The starting design is an antibody Fv that sits across a set of strands and neighbouring loops on primosomal replication protein N from Betaproteobacteria.

The target sequence: MNRVELSGILIERKALRFTPAGVPVMECLIGHQSEQLEAGGRRRVELEIQAIALGETTQWLQAASPGAALQLTGFLAARSRGSRQPRLHITKIDFVEGNQDGKVLQKEG

The starting Fv: VH: QVQLVQSGAEVKKPGSSVKVSCKASGYTFINHAISWVRQAPGQGLEWMGRILPMVDRTNYAQKFQGRVTITADKSTSTAYMELSSLRSEDTAVYYCARFITVAAYPKAMDYWGQGTTVTVSS VL: QSVLTQPPSASGTPGQRVTISCSGSSSNTGNIRFNWYQQLPGTAPKLLIYDHSKRARGVPDRFSGSKSGTSASLAISGLQSEDEADYYCAASNTLNGDVVFGGGIKLTVL

Backbone model:
């Protein structure tokens, strides 16, 4: 099993590009903070992770701007053939709504 | 309700620094970027920079690079802007503003603080 | 980066439609989002339009925004005396989140 669920903030993204086969690709950087229970204690977890969207998922990410709060589902893979550094492949994006765009479950105020 | 409450007016001498606070309430602080924007008397709005509190990442407008420091204290839900080496041209009203966050669309500043007047004079 | 140019002033009469403009110099329109802010005298700016054409909460539908290439427009129909204010366009860079304001335009209602 290789499934990751991650809440985070979009730090930055690259412009839309295409693979040689014509598949749309969008790279981004995701930031995360949480508190976790581990070994009987509370631990603050902070990380940044490189992420990538391919195909239809790029539409959702292209609409995003830095600062967006996202809930992500995906899987981990190496960043390239020559690297063992992980990258999150985003397969689903859910979102945390602010008070201006109106579709989201999270209430501000 | 969302509120951004800024610290009070300041009078400063040239060459000194000022640090303005912006206390946020009524929302999840780390989920929204905070920008600082200033407005000199009779002039337009000038974006100074922003912070992503979740990850403590900042971007600054080139004009202020090297003089401005924006920070956030997540435990108090407070953002700060410090401007150093003050000159008379830095006399302005300084605003903090929250970005909208909607599933992908934090593209504008929807809530603004009341403004903090900083006067730089001898 | 980009500079946003606005005319320094505009005017209209009550009930009429006025259009105010904002010109950018960037050629990459896919990575720029235009916003509009209203500033009444002595107050903080107020968001009117975001993402080119979406109205902020509580903004009447007589305010509308649009984009053409590197330029943005704000239209105000049914002009009212309380619309007398300064109006700022802003461009947000969707790659890094940087913001640029236009110089502002003073709208006078005659």
């Amino acid at each position: 099993m290789n499934r990751v669920e991650l809440s985070g903030i979009l730090i930055e993204r690259k412009a839309l590009r295409f693979t040689p086969a014509g598949v749309p690709v969008m790279e981004c950087l995701i930031g995360h903070q949480s508190e976790q229970l581990e070994a009987g204690g509370r631990r603050r977890v902070e990380l940044e992770i490189q992420a990538i969207a391919l195909g239809e998922t790029t539409q959702w990410l292209q609409a995003a701007s830095p600062g967006a709060a996202l809930q992500l589902t995906g899987f981990l893979a190496a960043r390239s053939r020559g690297s063992r550094q992980p990258r999150l492949h985003i397969t689903k994006i859910d979102f945390v709504e602010g008070n201006q765009d109106g579709k989201v479950l999270q209430k501000e105020g | 309700q969302v509120q951004l409450v800024q610290s009070g007016a300041e009078v400063k001498k040239p060459g000194s620094s000022v640090k303005v606070s912006c206390k946020a309430s009524g929302y999840t602080f780390i989920n929204h970027a905070i920008s600082w924007v200033r407005q000199a008397p009779g002039q337009g709005l000038e974006w100074m920079g922003r912070i992503l509190p979740m990850v403590d990442r900042t971007n600054y407008a080139q004009k202020f690079q090297g003089r401005v420091t924006i920070t956030a204290d997540k435990s108090t839900s407070t953002a700060y802007m410090e401007l150093s080496s003050l000159r008379s041209e830095d006399t302005a009203v300084y605003y903090c503003a929250r970005f909208i966050t909607v599933a992908a669309y934090p593209k504008a500043m929807d809530y603004w603080g009341q403004g903090t007047t900083v006067t730089v004079s001898s | 980066q980009s500079v946003l140019t606005q005319p320094p002033s505009a005017s209209g009469t009550p009930g009429q439609r006025v259009t105010i403009s904002c010109s950018g110099s960037s050629s990459n329109t896919g990575n720029i989002r235009f916003n509009w802010y209203q500033q009444l005298p002595g107050t903080a700016p107020k968001l009117l339009i975001y993402d080119h054409s979406k109205r902020a909460r509580g903004v009447p539908d007589r305010f509308s925004g649009s984009k053409s290439g590197t330029s943005a427009s704000l239209a105000i129909s049914g002009l009212q005396s309380e619309d007398e204010a300064d109006y700022y366009c802003a461009a947000s860079n969707t790659l890094n989140g940087d913001v640029v304001f236009g110089g502002g335009i003073k709208l006078t209602v005659l």

Every structure and binding outcome here is a computed prediction, untested by experiment. Residues are numbered sequentially along each chain, not by an antibody scheme.

In CDR-H2, heavy-chain L52, M54 and V55 cover a hydrophobic patch around target I9 and I11. Heavy-chain R57 and K74 form salt bridges with target E48 and E46, while heavy-chain A103 rests against target F95. Light-chain T94 and L95 hydrogen-bond to target R13. Each mutant is compared with the template, the best design so far.

## A tryptophan in CDR-L3

What does light-chain N96W do? It weakens predicted binding. The asparagine only grazes target P66, yet with tryptophan the Fv cannot be placed reliably. The large ring may be hard to fit beside the residues holding target R13.

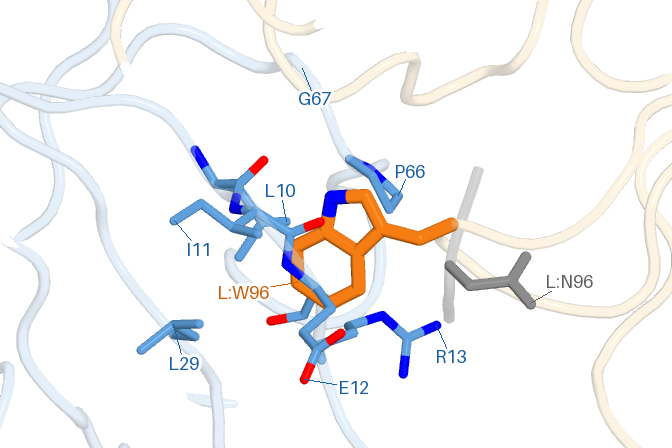
Light-chain N96W overlaid on the template's pose near target R13 and P66, with the old side chain gray, the new one orange and target residues blue. The close-ups each come from a single predicted structure, whose polar contacts are dashed; the text goes by what most predictions agree on, which may be fewer bonds.

## Substitutions in both chains

How does heavy-chain A104K fare with light-chain Y50H and L95D? The mutant underperforms in silico, and its pose is uncertain. In the template, heavy-chain A104 brushes target A63, and light-chain framework Y50 brushes target D101. Light-chain L95 lies against target R13 and A15, so aspartate could sacrifice nonpolar packing, though any of the substitutions might be responsible.

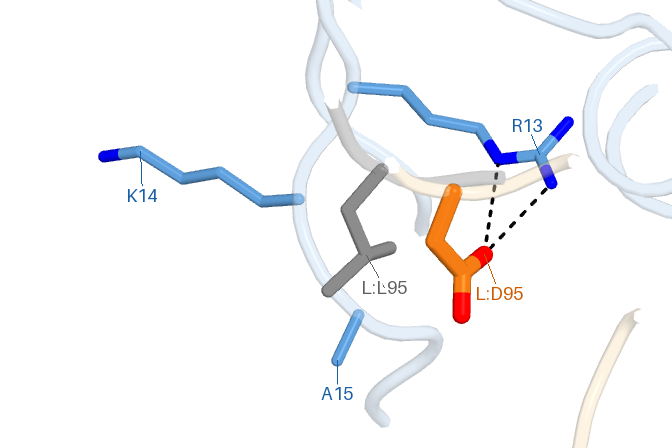
Light-chain L95D beside target R13, K14 and A15.

## Leucine to valine

What about light-chain L95V alone? Predicted binding is weaker, with no dependable pose. Leucine combines its packing with a backbone-to-backbone hydrogen bond to target R13. Valine is also hydrophobic, but it is shorter and branches nearer the backbone, which suggests that reach and shape matter here.

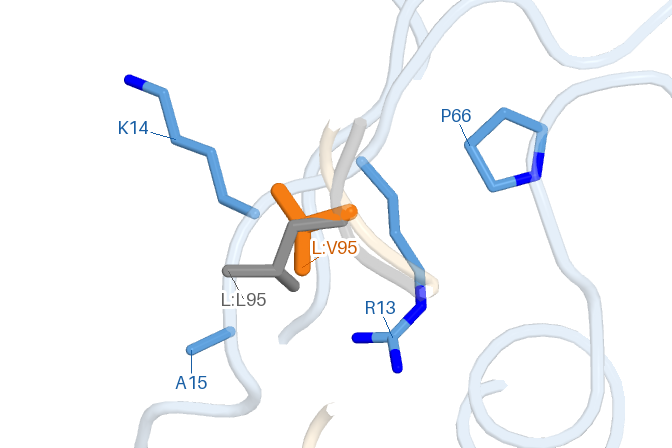
Light-chain L95V overlaid on the template's pose near target R13, K14 and A15.

## Threonine to serine

How does light-chain T94S compare? It underperforms in silico. Threonine hydrogen-bonds to target R13, and although serine keeps a hydroxyl, the mutant's placement is unclear. Threonine's methyl group may help orient this part of CDR-L3.

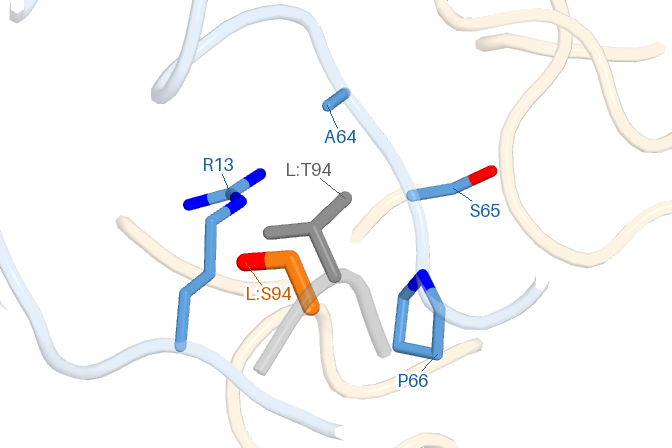
Light-chain T94S beside target R13, S65 and P66.

## An aspartate in CDR-H2

What follows from heavy-chain L52D? Binding is predicted to weaken. Leucine nestles against target I9 and I11, whereas the mutant has no well-defined pose. Burying a carboxylate against isoleucines would cost it water without supplying a polar partner, a likely reason for the loss.

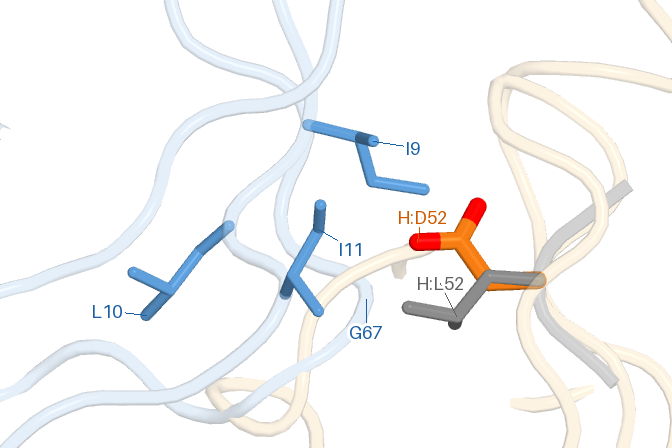
Heavy-chain L52D overlaid on the template's pose near target I9 and I11.

## A glycine in CDR-L1

Does light-chain N31G change anything? Yes, predicted binding is weaker. The asparagine only skims target R13 and A15, but without it the Fv's position becomes uncertain. Such faint contacts explain little; glycine may make the loop too flexible.

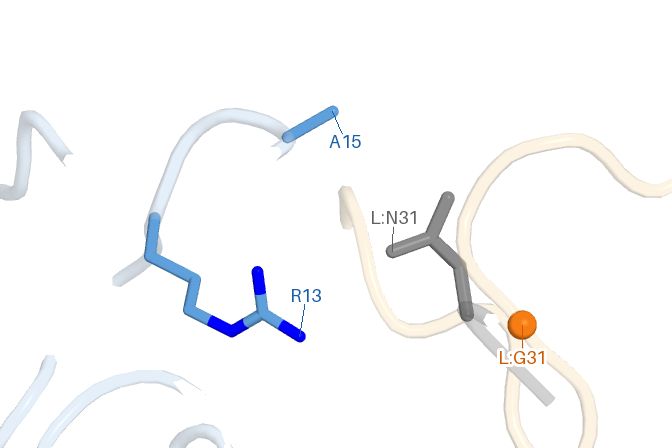
Light-chain N31G overlaid on the template's pose near target R13 and A15.

## CDR-H1, CDR-L1 and CDR-L2 together

What happens when heavy-chain I30W joins light-chain N31R and K54H? The combination underperforms in silico and yields no trustworthy pose. The original contacts are all marginal: heavy-chain I30 with target I9 and Q33, light-chain N31 with target R13 and A15, and light-chain K54 with target D101. The new arginine might repel target R13, but its effect is not isolated.

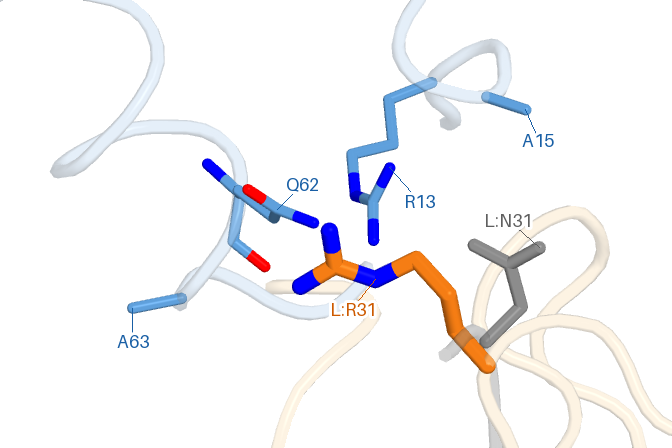
Light-chain N31R overlaid on the template's pose near target R13, A15 and Q62.

## Aspartate, tyrosine and glutamine

And heavy-chain L52D with light-chain N31Y and T94Q? Modelled binding is weaker, and the pose is unresolved. The aspartate, already unfavorable alone, again replaces the leucine covering target I9 and I11. The larger light-chain residues could also disturb the contacts around target R13, though their share is unknown.

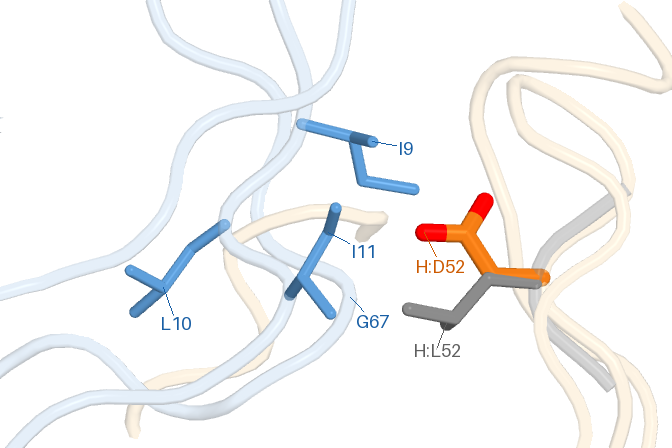
Heavy-chain L52D overlaid on the template's pose near target I9, I11 and G67.

## The CDR-H3 alanines and CDR-L3

Where do heavy-chain A103M and A104V lead alongside light-chain L95N? They lead to weaker predicted binding, without a reliable placement. The alanines meet target F95 and, faintly, A63, so larger residues might crowd that surface. Losing the leucine against target R13 and A15 could equally explain the result.

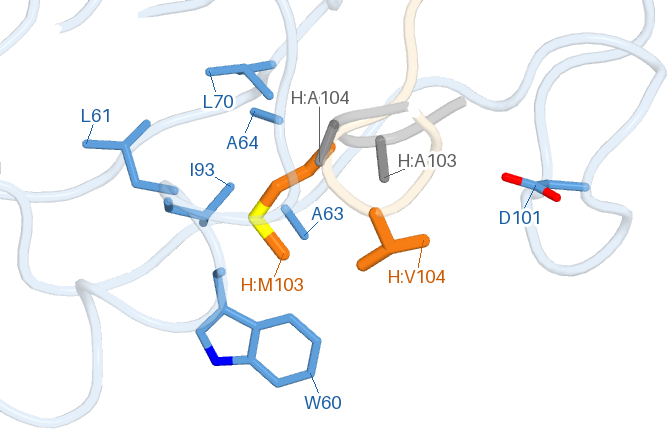
Heavy-chain A103M and A104V overlaid on the template's pose near target W60, A63 and I93.

## Isoleucine to valine

What comes of heavy-chain I100V? The mutant outperforms the template in silico by a wide margin and becomes the new template. Neither side chain makes a lasting target contact, but the pose shifts. Heavy-chain L52 trades target I11 for G67, and heavy-chain K74 loses its salt bridge to target E46. These contacts do not explain the gain, which may arise indirectly from the shape of CDR-H3.

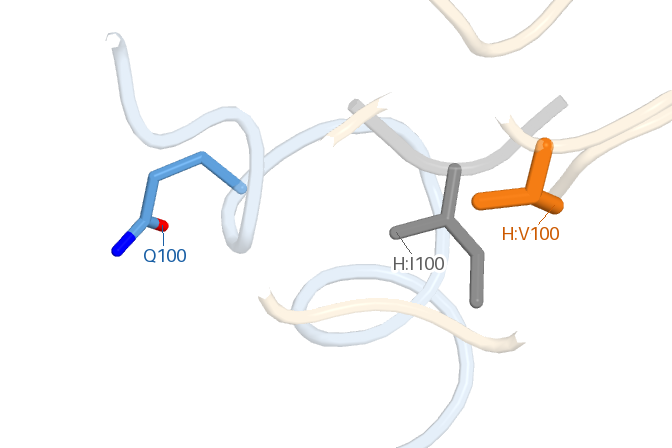
Heavy-chain I100V with target Q100.

## An arginine in CDR-L1

How does light-chain G30R affect this template? Predicted binding weakens, so the substitution is not kept. Glycine has no consistent target contact, and arginine only brushes target Q62. The Fv moves and light-chain N31 gains a hydrogen bond to target R13, leaving no obvious cause for the decline.

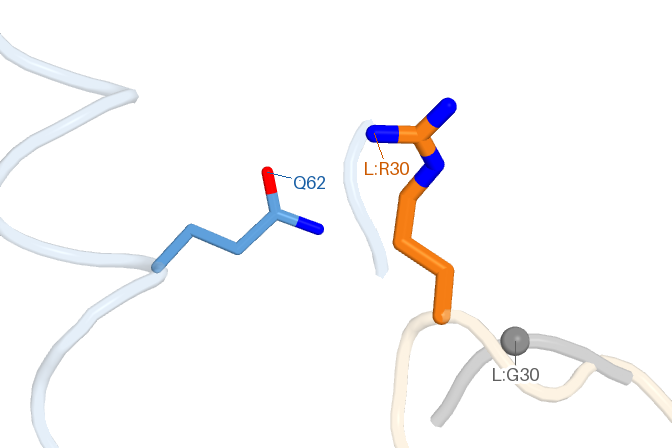
Light-chain G30R beside target Q62.

## CDR-L1 and CDR-L3 together

What if light-chain G30R comes with N31D and T94S? Predicted binding is about the same, and the template stays. Light-chain R30 finds no steady partner, but D31 turns a faint contact with target R13 into a salt bridge. Light-chain S94 loses threonine's hydrogen bonds to that arginine and merely grazes it and target P66. Elsewhere, heavy-chain T101 and Y105 gain packing with target P66 and G102. The gains and losses may cancel.

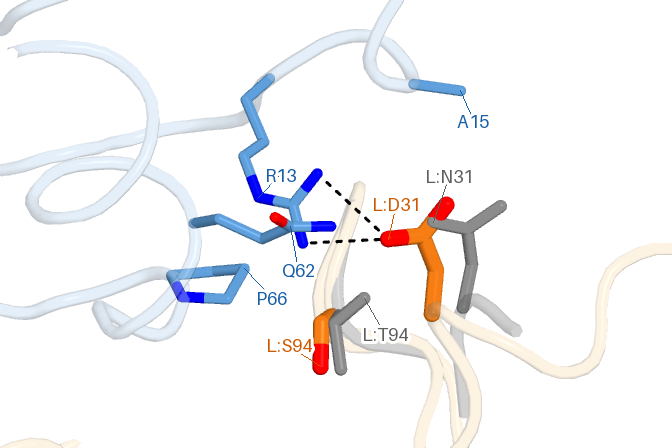
Light-chain N31D and T94S beside target R13, A15 and P66.

## CDR-H3 and CDR-L1 together

What does heavy-chain M109R do with light-chain G30R and N31D? Predicted binding is much stronger, and all three substitutions enter the template. Light-chain D31 again pairs with the positive charge of target R13. Light-chain R30 now lies against target L16, plausibly through its long nonpolar stem, which glycine lacks. Heavy-chain R109 just reaches target D101, where methionine had no steady contact.

The pose also shifts: heavy-chain N31 and H32 settle against target A69 and G98, and heavy-chain L52 returns from target G67 to I11. This mutant differs from the previous one both by adding heavy-chain R109 and by retaining light-chain T94, so no single substitution can take the credit.

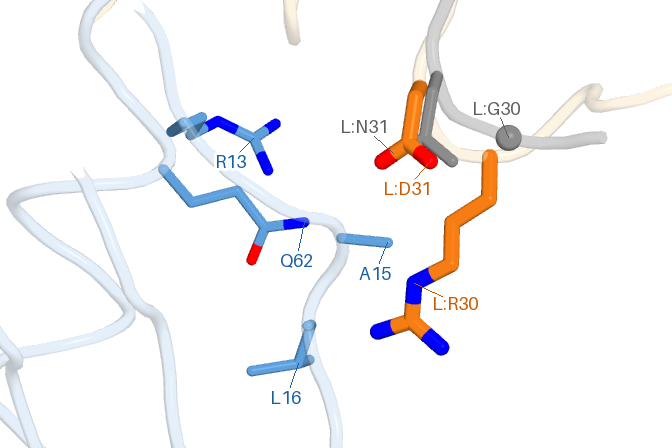
Light-chain N31D and G30R beside target R13, A15 and L16.

## Replacing arginines

How do heavy-chain R50K and R109K fare with light-chain R57D? The mutant roughly matches the template in silico and is not carried forward. Heavy-chain R50 had brushed target I11, P66 and G67, and heavy-chain R109 had brushed target D101, with which light-chain R57 formed a salt bridge. None of the replacements holds a target contact. However, heavy-chain T28 gains a hydrogen bond to target D101 and heavy-chain T101 meets target S65, perhaps compensating.

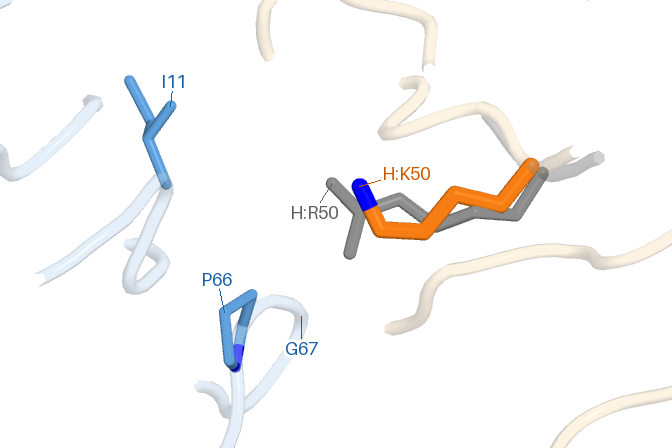
Heavy-chain R50K beside target I11, P66 and G67.

## What this target wants

The best design carries heavy-chain I100V and M109R with light-chain G30R and N31D. Its interface is modelled with confidence, and its predicted binding is far stronger than the starting design's.

Its sequence: VH: QVQLVQSGAEVKKPGSSVKVSCKASGYTFINHAISWVRQAPGQGLEWMGRILPMVDRTNYAQKFQGRVTITADKSTSTAYMELSSLRSEDTAVYYCARFVTVAAYPKARDYWGQGTTVTVSS VL: QSVLTQPPSASGTPGQRVTISCSGSSSNTRDIRFNWYQQLPGTAPKLLIYDHSKRARGVPDRFSGSKSGTSASLAISGLQSEDEADYYCAASNTLNGDVVFGGGIKLTVL

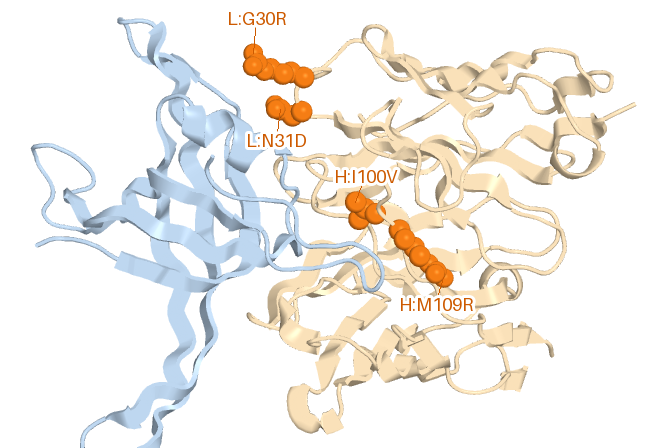
The final complex, with the target pale blue, the binder pale orange and side chains that differ from the start shown as orange spheres.

The predictions favor hydrophobic side chains at heavy-chain 52, 54 and 55 over the target's I9 and I11 patch, flanked by positive residues at heavy-chain 57 and 74 facing target E48 and E46. In CDR-H3, heavy-chain V102, A104 and Y105 provide nonpolar cover for target F95, while heavy-chain T101 and A103 make backbone hydrogen bonds to target S65 and A63. Valine is preferred to isoleucine at heavy-chain 100, despite making no steady contact.

Target R13 is the light chain's main partner. The favored arrangement offers it an aspartate at light-chain 31, a hydrogen-bonding threonine at 94 and a leucine at 95. Arginine at light-chain 30 can reach target L16 in the final combination, but underperforms in silico alone. The salt bridge from light-chain R57 to target D101 appears replaceable.

The predictions argue against an acid on the isoleucine patch, tryptophan at light-chain 96, glycine at light-chain 31, and even conservative trimming of light-chain T94 or L95 on its own.